The target is a YjbQ family protein from Candidatus Micrarchaeota.

Target sequence: MEFFVSTKKKVELIDITEQVEGFVERSGVKTGACLVYAPHATAAVIINEFEPNLQSDFERVFEKMLPGGGYMHDKIDDNASAHLLSGILGSGRTIPVQDGRLALGTWQRIIFCEFDGPRAKRDITVTVMKV

Starting nanobody, numbered sequentially along the chain: QVQLQESGGGLVQPGGSLRLSCAASGRTSNTVALGWFRQAPGKGREFVASINLFSDDTDYTDSVKGRFTISRDNAKNTMYLQMNNLKPEDTATYYCARSPIINTDNLEDEFDHWGQGTQVTVSS

Backbone model:
Amino acid sequence: MEFFVSTKKKVELIDITEQVEGFVERSGVKTGACLVYAPHATAAVIINEFEPNLQSDFERVFEKMLPGGGYMHDKIDDNASAHLLSGILGSGRTIPVQDGRLALGTWQRIIFCEFDGPRAKRDITVTVMKV
Amino acid sequence: QVQLQESGGGLVQPGGSLRLSCAASGRTSNTVALGWFRQAPGKGREFVASINLFSDDTDYTDSVKGRFTISRDNAKNTMYLQMNNLKPEDTATYYCARSPIINTDNLEDEFDHWGQGTQVTVSS
């Protein structure tokens, strides 16, 4: 299943938990796993707390890693830092499904990370697998 | 594919009310939001109202806030637009639409499936 995210800034964190949870519930799978995958070399998916101050701290840290210059890929697309962040953080997460719901801890949210925005339409693949 | 069909349009006097319906059918599993847009003659299509299918959060354009109410019935896969205190400037073709996009600004190009439209005419 594909969802899409609209991103409005160069670096942006967007909570997508409700949409993924809703899809898991509608899938009818009670026990299994849910893959959340962003097929983009300049984006990532992380699991962490989604709190306004922590969100600002993540953005500041990511922006310090994005200043440009000195990277060889910048000779091509001028976005080497976004590729490196995507590679370091990872494009996807697999979350257990238990009792028809995502088995997330109390403070865990599914966060889409944009490193090369704005992008009108970033696709995200969500796949629920039975066990 | 998602299929959307509006109904409930008509002719009404100023101050009157109408309820529009939008029936959704087909594969709707990746729908994030449903919305209403309208197009007056000679104008572009403008946003009216939207509802997020996961949070039930609603949004309205300023000119209809307090007069229009968007709602849905999950059992029927139907969205409604209750329009009260109608004014001549509300005269337009009303379209329902759906979006698979998270974090939208309710822009026309963020909606990828549209109904055929239903006419609402408010005349004195």

All structures and binding effects here are computed, and only experiments could confirm them.

The binder's Thr31, in CDR1, only grazes the target's Arg26. Is there any binding benefit from T31I?

Prediction: None; it is a liability. Ile31 makes no lasting target contact, and the binder's Asn30 loses its hydrogen bond to the target's Glu2 backbone. The added hydrophobic bulk apparently finds nothing to cover.

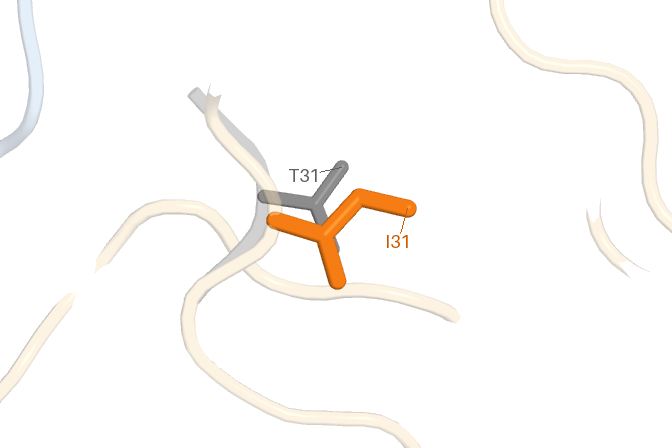
T31I has no target residue close enough to draw; in the close-ups, old side chains are gray, new ones orange and target residues blue. These views use one predicted model apiece and draw its polar contacts as dashes; some don't hold up in repeat predictions, and the text doesn't count them.

Pro100, in CDR3, rests against the target's strand residue Phe4 and shares a backbone hydrogen bond with it. Would a P100Y candidate be preferred over the current lead?

Prediction: No, the lead binds better. Tyr100 keeps both interactions and adds a hydrogen bond to the target's Lys121, while the binder's Asn30 loses hold of target Met1 and Glu2. The large ring may fit poorly despite its extra bond.

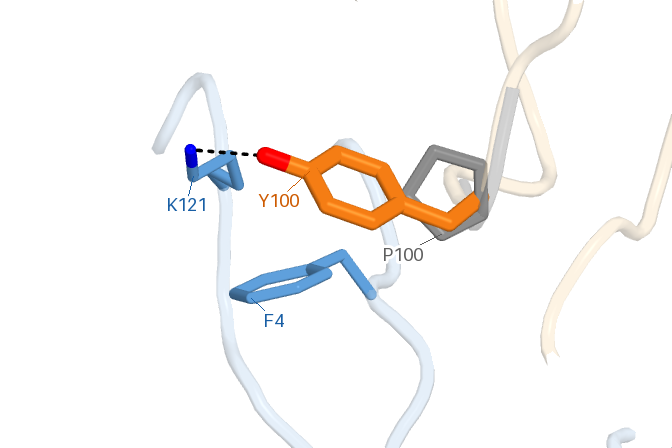
P100Y is shown with the target's Phe4 and Lys121.

Asn52, in CDR2, just brushes Gln19 on the target's helix. If N52F were adopted, would it be worth keeping?

Prediction: Not especially; binding barely changes. Phe52 forms no persistent contact, which suggests that this position is peripheral.

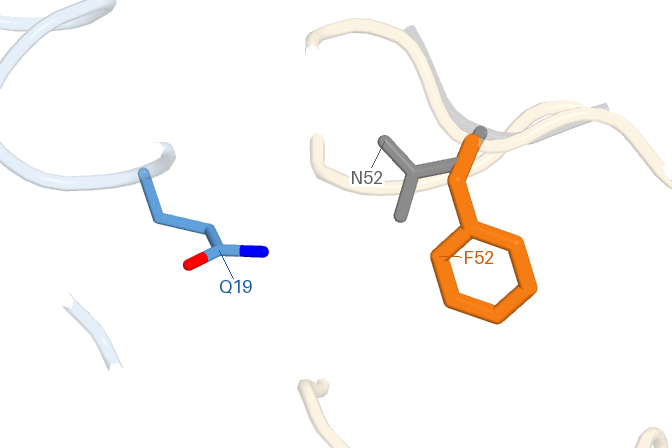
N52F is shown with the target's Gln19.

In CDR3, Ile101 lies against the target's Phe4, Ser6 and Lys121, and Asp105 forms a salt bridge with its Lys8. Does binding gain from I101K with D105P?

Prediction: No, it suffers greatly. The candidate cannot be placed reliably on the target. Putting a positive charge near the target's Lys121 and removing the salt bridge are both plausible causes, but their effects cannot be separated.

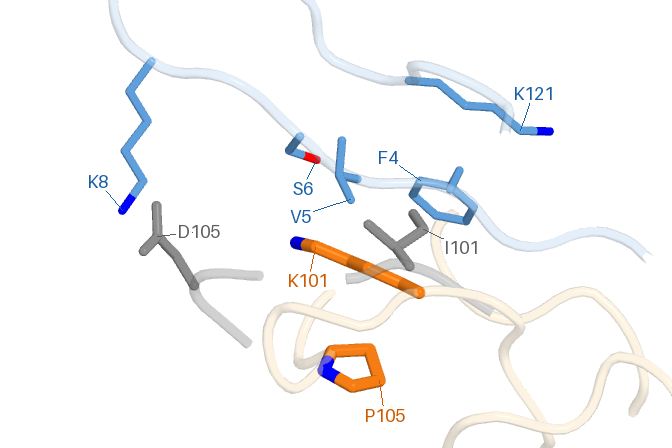
I101K and D105P are shown with the target's Phe4, Val5, Ser6, Lys8 and Lys121.

The binder's Pro100 meets the target's Phe4 through both packing and a backbone hydrogen bond. Would P100L engage the target better than the current lead?

Prediction: Yes, it binds better and becomes the lead. Leu100 keeps both interactions. The binder's Phe54 gains contact with target Phe23, while its Asn30 lets go of Met1 and Glu2, so that same loss hardly explains the tyrosine result. A flexible, medium-sized aliphatic chain probably suits Phe4 better than proline or tyrosine does.

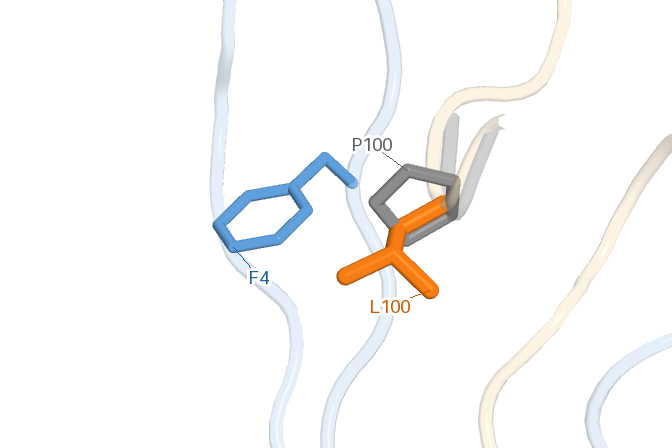
P100L is shown with the target's Phe4.

Asn103, in CDR3, hydrogen-bonds to the target's Glu12 and Ser6 backbone and leans on its Ile14. Would N103K be worth keeping?

Prediction: No, binding declines sharply, and no trustworthy binding arrangement emerges. Lysine might seem a natural partner for Glu12, but the target's Lys8 is also close. Charge repulsion, or the loss of an amide that can both donate and accept hydrogen bonds, may be responsible.

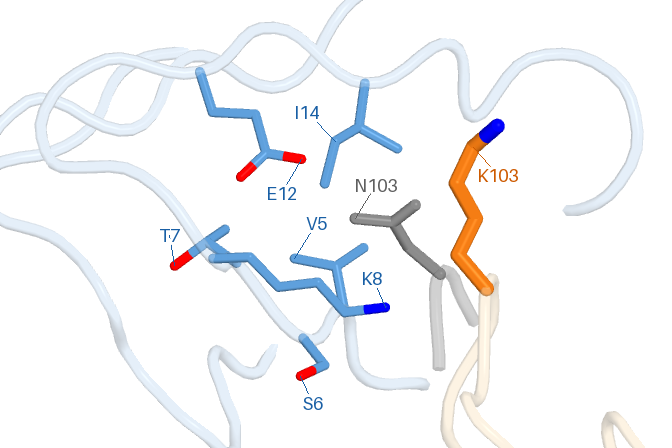
N103K is shown with target residues including Ser6, Lys8, Glu12 and Ile14.

In CDR1, Ser29 bonds through its backbone to the target's Arg26, and Val32 now only skims its Phe3. Ile102, in CDR3, touches target Phe3, Val5, Ile16 and Gln19 and pairs with the backbone of Phe4 and Ser6. Is there any benefit from combining S29E, V32I and I102L?

Prediction: Yes, binding improves, and all three mutations carry forward. Glu29 retains the backbone bond, and Ile32 settles against Phe3. Leu102 gives up Phe3 but keeps its other partners, and the binder's Asp105 adds packing with target Lys8. Better sharing of the hydrophobic surface may help, though no single mutation can take the credit.

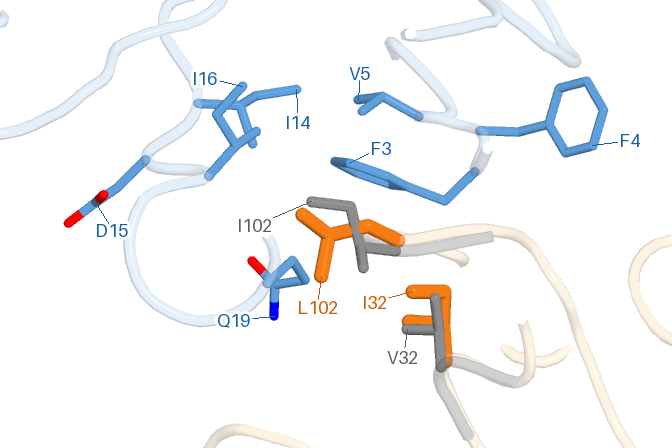
I102L and V32I are shown with target residues including Phe3, Val5, Ile16 and Gln19.

The binder's Leu100 sits against the target's Phe4 and bonds to its backbone. Would an L100W candidate be preferred over the current lead?

Prediction: No, the lead binds better. Trp100 preserves those interactions, and the binder's Ile32 even reaches target Gln19, so the contacts do not explain the decline. Together with tyrosine, it suggests that large aromatics fit poorly here.

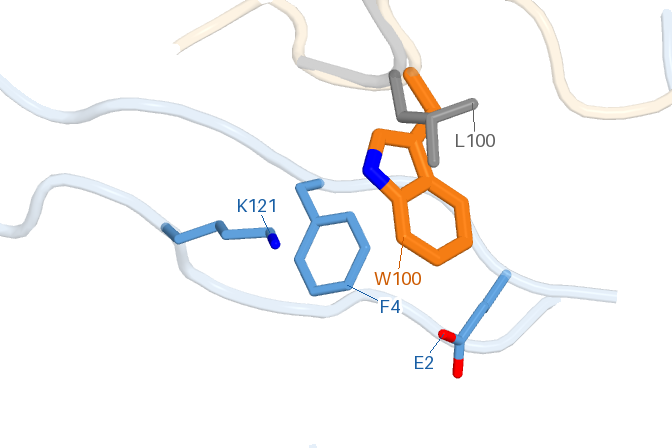
L100W is shown with the target's Glu2, Phe4 and Lys121.

The binder's Leu100 covers the target's Phe4, while Leu102 touches target Val5, Ile16 and Gln19 and bonds to the Phe4 and Ser6 backbone. If L100E and L102F were adopted, would they be worth keeping?

Prediction: No, binding falls steeply. Glu100 still meets Phe4, but Phe102 trades Ile16 for Phe3 and loses the Ser6 bond. Among other shifts, the binder's Asn103 loses its bond to target Glu12 and Phe54 leaves target Glu18. The ring may pry the loop off the strand, and a charge beside Phe4 could add to the cost.

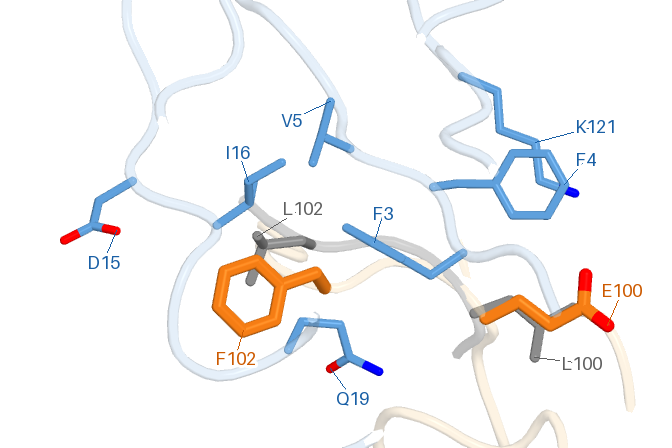
L102F and L100E are shown with target residues including Phe3, Phe4, Val5, Ile16 and Gln19.

The binder's Ile32 rests on the target's Phe3, and Leu102 lies between the target's strand and helix, at Val5, Ile16 and Gln19. Does I32V with L102V bring any binding benefit?

Prediction: None; the pair is a liability. Val32 only grazes Phe3. Val102 keeps the backbone bonds and touches Phe3 instead of Ile16, while the binder's Asn30 picks up target Phe23. The shorter chains probably fill this surface less well, though either could be at fault.

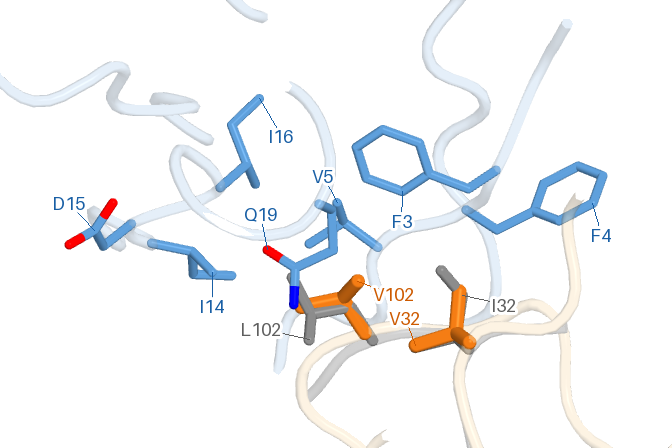
L102V and I32V are shown with target residues including Phe3, Val5, Ile16 and Gln19.

The binder's Asn103 engages the target's Ser6, Glu12 and Ile14, and Thr104 makes a backbone hydrogen bond to its Lys8. Would a candidate with N103Q and T104I be preferred over the current lead?

Prediction: Yes, it binds better and takes over as lead. Gln103 keeps the asparagine's partners and now makes a backbone bond to Lys8, while Ile104 has no stable contact. The binder's Asn30 gains target Phe23, though Leu102 loses Ile16 and Asp105 loses its packing on Lys8. A longer neutral amide may suit this polar site, but the gain belongs to the pair.

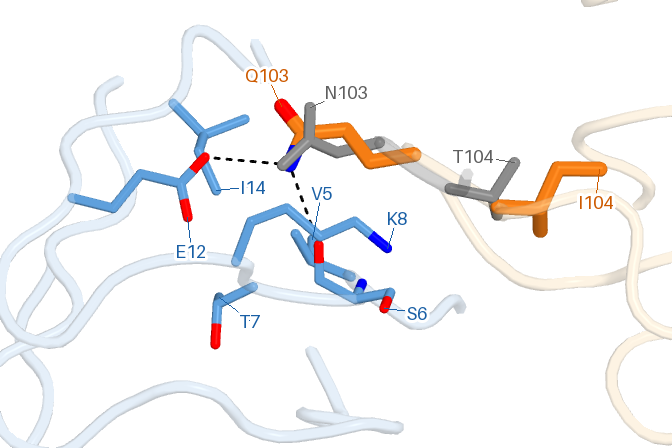
N103Q and T104I are shown with target residues including Ser6, Lys8, Glu12 and Ile14.

Leu53, in CDR2, has no lasting contact with the target. Would L53I be worth keeping?

Prediction: Not especially; binding stays about level. Ile53 makes no firm contact either, so moving the side chain's branch probably matters little.

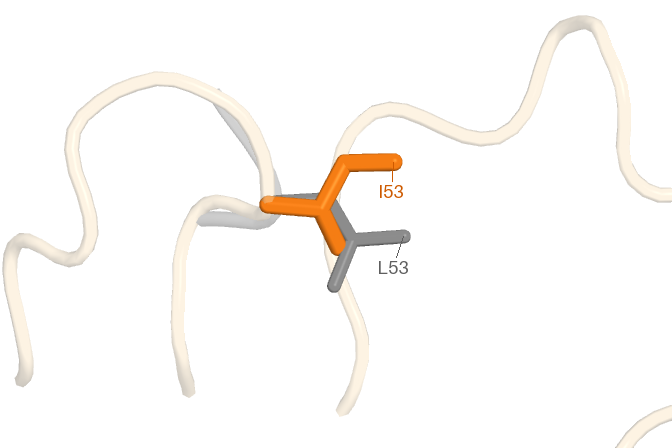
L53I is shown, with no target residue near enough to draw.

The binder's Ile32 touches the target's Phe3, and Phe54, in CDR2, spreads across target helix residues Glu18, Gln19, Gly22, Phe23 and Arg26. Leu102 meets target Val5, Gln19 and the strand's backbone. Is anything gained from I32M, F54L and L102T together?

Prediction: No, binding is far weaker, with no dependable placement on the target. Losing the flat ring over Gly22 and putting a small polar residue beside Val5 could both hurt, but the mutations' individual shares are unknown.

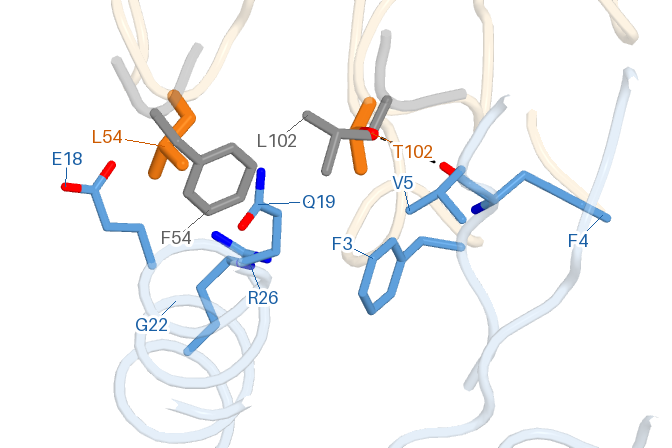
L102T and F54L are shown with target residues including Val5, Glu18, Gln19, Gly22 and Arg26.

Neither Leu53 in CDR2 nor Ser99 in CDR3 holds a steady target contact. Would L53I with S99T be preferred over the current lead?

Prediction: No; neither design binds better. Ile53 merely brushes the target's Arg26, and Thr99 finds no regular partner. Both conservative mutations seem to lie outside the working interface.

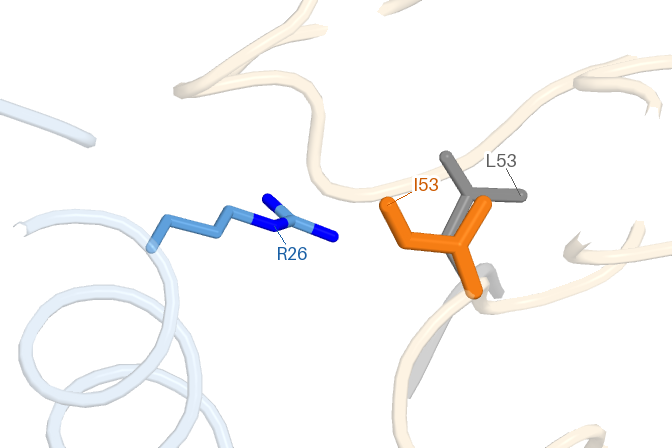
L53I is shown with the target's Arg26.

Ile104, in CDR3, has no persistent partner on the target. If I104K were adopted, would it be worth keeping?

Prediction: No, binding declines. Lys104 comes into glancing contact with the target's Lys8, and the binder's Asn30 loses target Phe23. Repulsion between the lysines is a plausible cause, since charge can act without close packing.

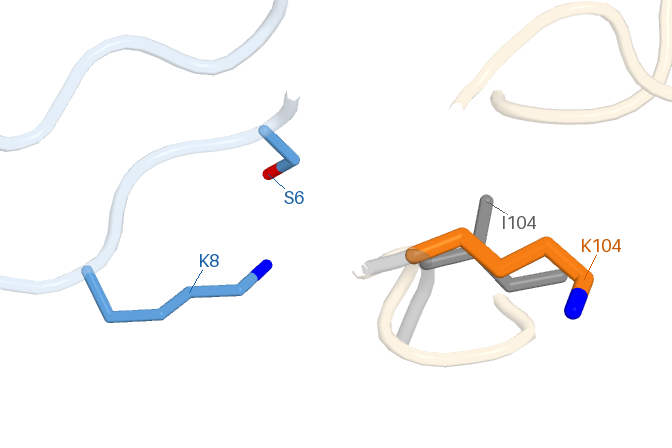
I104K is shown with the target's Ser6 and Lys8.

In CDR2, Asn52 lightly touches the target's Gln19, and Ser55 its Glu18. Is there any binding benefit from N52E with S55T?

Prediction: No benefit, no harm. Glu52 has no settled contact, and Thr55 only skims Gln19. Position 52 seems about as indifferent to an acid as to an aromatic ring.

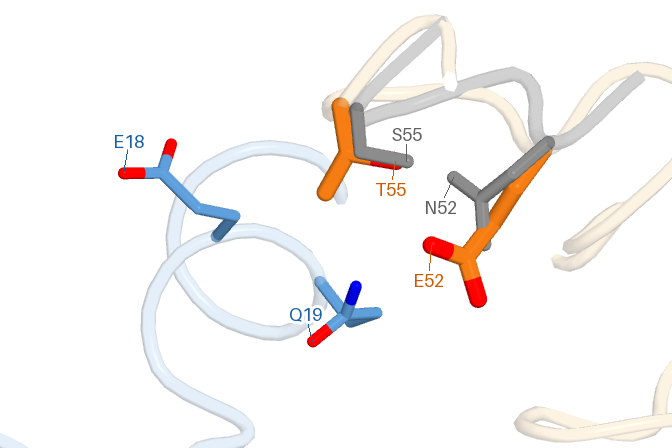
S55T and N52E are shown with the target's Glu18 and Gln19.

The binder's Phe54 lies along the target's helix, Leu100 covers its Phe4, and Leu102 contacts its Val5, Gln19 and strand backbone. Would a candidate with F54N, L100I and L102H be preferred over the current lead?

Prediction: No, the lead binds far better, and the candidate's position on the target is uncertain. Polar side chains at 54 and 102 probably give up important hydrophobic packing. Ile100 cannot be judged separately.

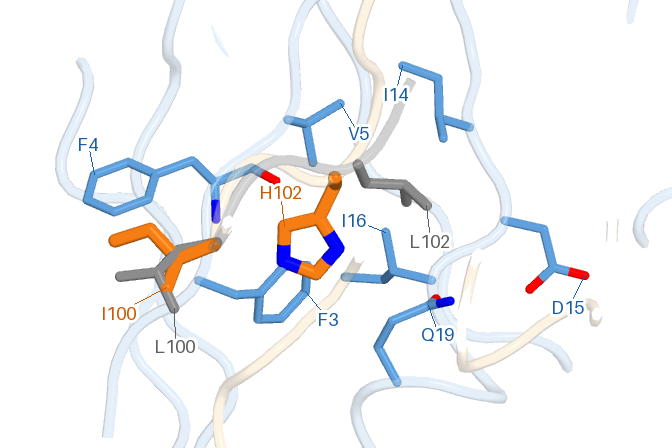
L102H and L100I, overlaid on the lead's pose, are shown with target residues including Phe4, Val5, Ile16 and Gln19.

Asp109, in CDR3, makes no sustained contact with the target. Would D109E be worth keeping?

Prediction: Not especially; binding hardly moves. Glu109 keeps the charge and likewise finds no partner, so the lead stays unchanged.

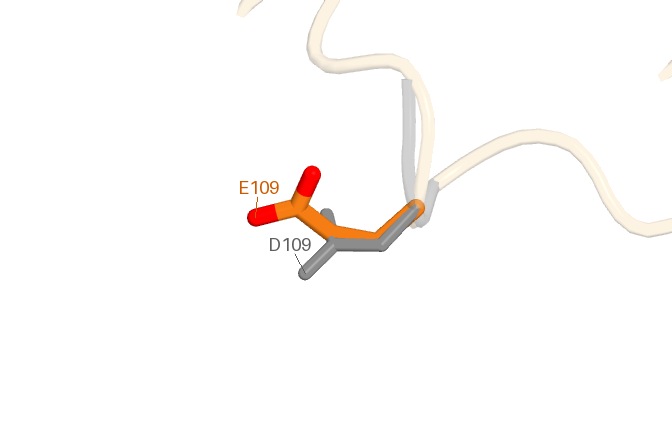
D109E is shown, with no target residue within drawing range.

The best design carries S29E, V32I, P100L, I102L, N103Q and T104I. It is predicted to bind far better than the starting nanobody, with a confidently modelled interface.

Final sequence: QVQLQESGGGLVQPGGSLRLSCAASGRTENTIALGWFRQAPGKGREFVASINLFSDDTDYTDSVKGRFTISRDNAKNTMYLQMNNLKPEDTATYYCARSLILQIDNLEDEFDHWGQGTQVTVSS

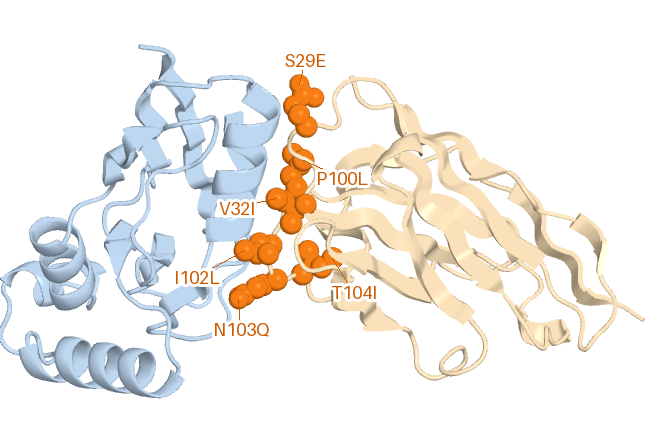
The final complex shows the target in pale blue, the binder in pale orange and the side chains that differ from the start as orange spheres.

The predictions favor a binder whose CDR3 pairs with the target's backbone at Phe4 and Ser6 and covers the nearby surface with medium-sized aliphatic chains: Leu100 and Ile101 at Phe4, and Leu102 at Val5 and Gln19. They also favor a neutral amide at binder position 103, reaching target Ser6, Glu12 and Ile14, and keeping Asp105 opposite target Lys8. The binder's Ile32 covers target Phe3, its Phe54 lies flat on the helix around Gly22, and its Glu29 and Asn30 hold the edge at target Met1, Glu2, Phe23 and Arg26. Support for the choices at 29, 32, 54, 101, 102 and 105, and for glutamine over asparagine at 103, comes from combined mutations and is less certain.

The predictions disfavor large aromatics at binder position 100, isoleucine at 31 and lysine at 103 or 104, near the target's Lys8. Combinations that replace Phe54, or make position 102 smaller, polar or aromatic, also fare poorly. The mutations tried at binder positions 52, 53, 55, 99 and 109 make little predicted difference.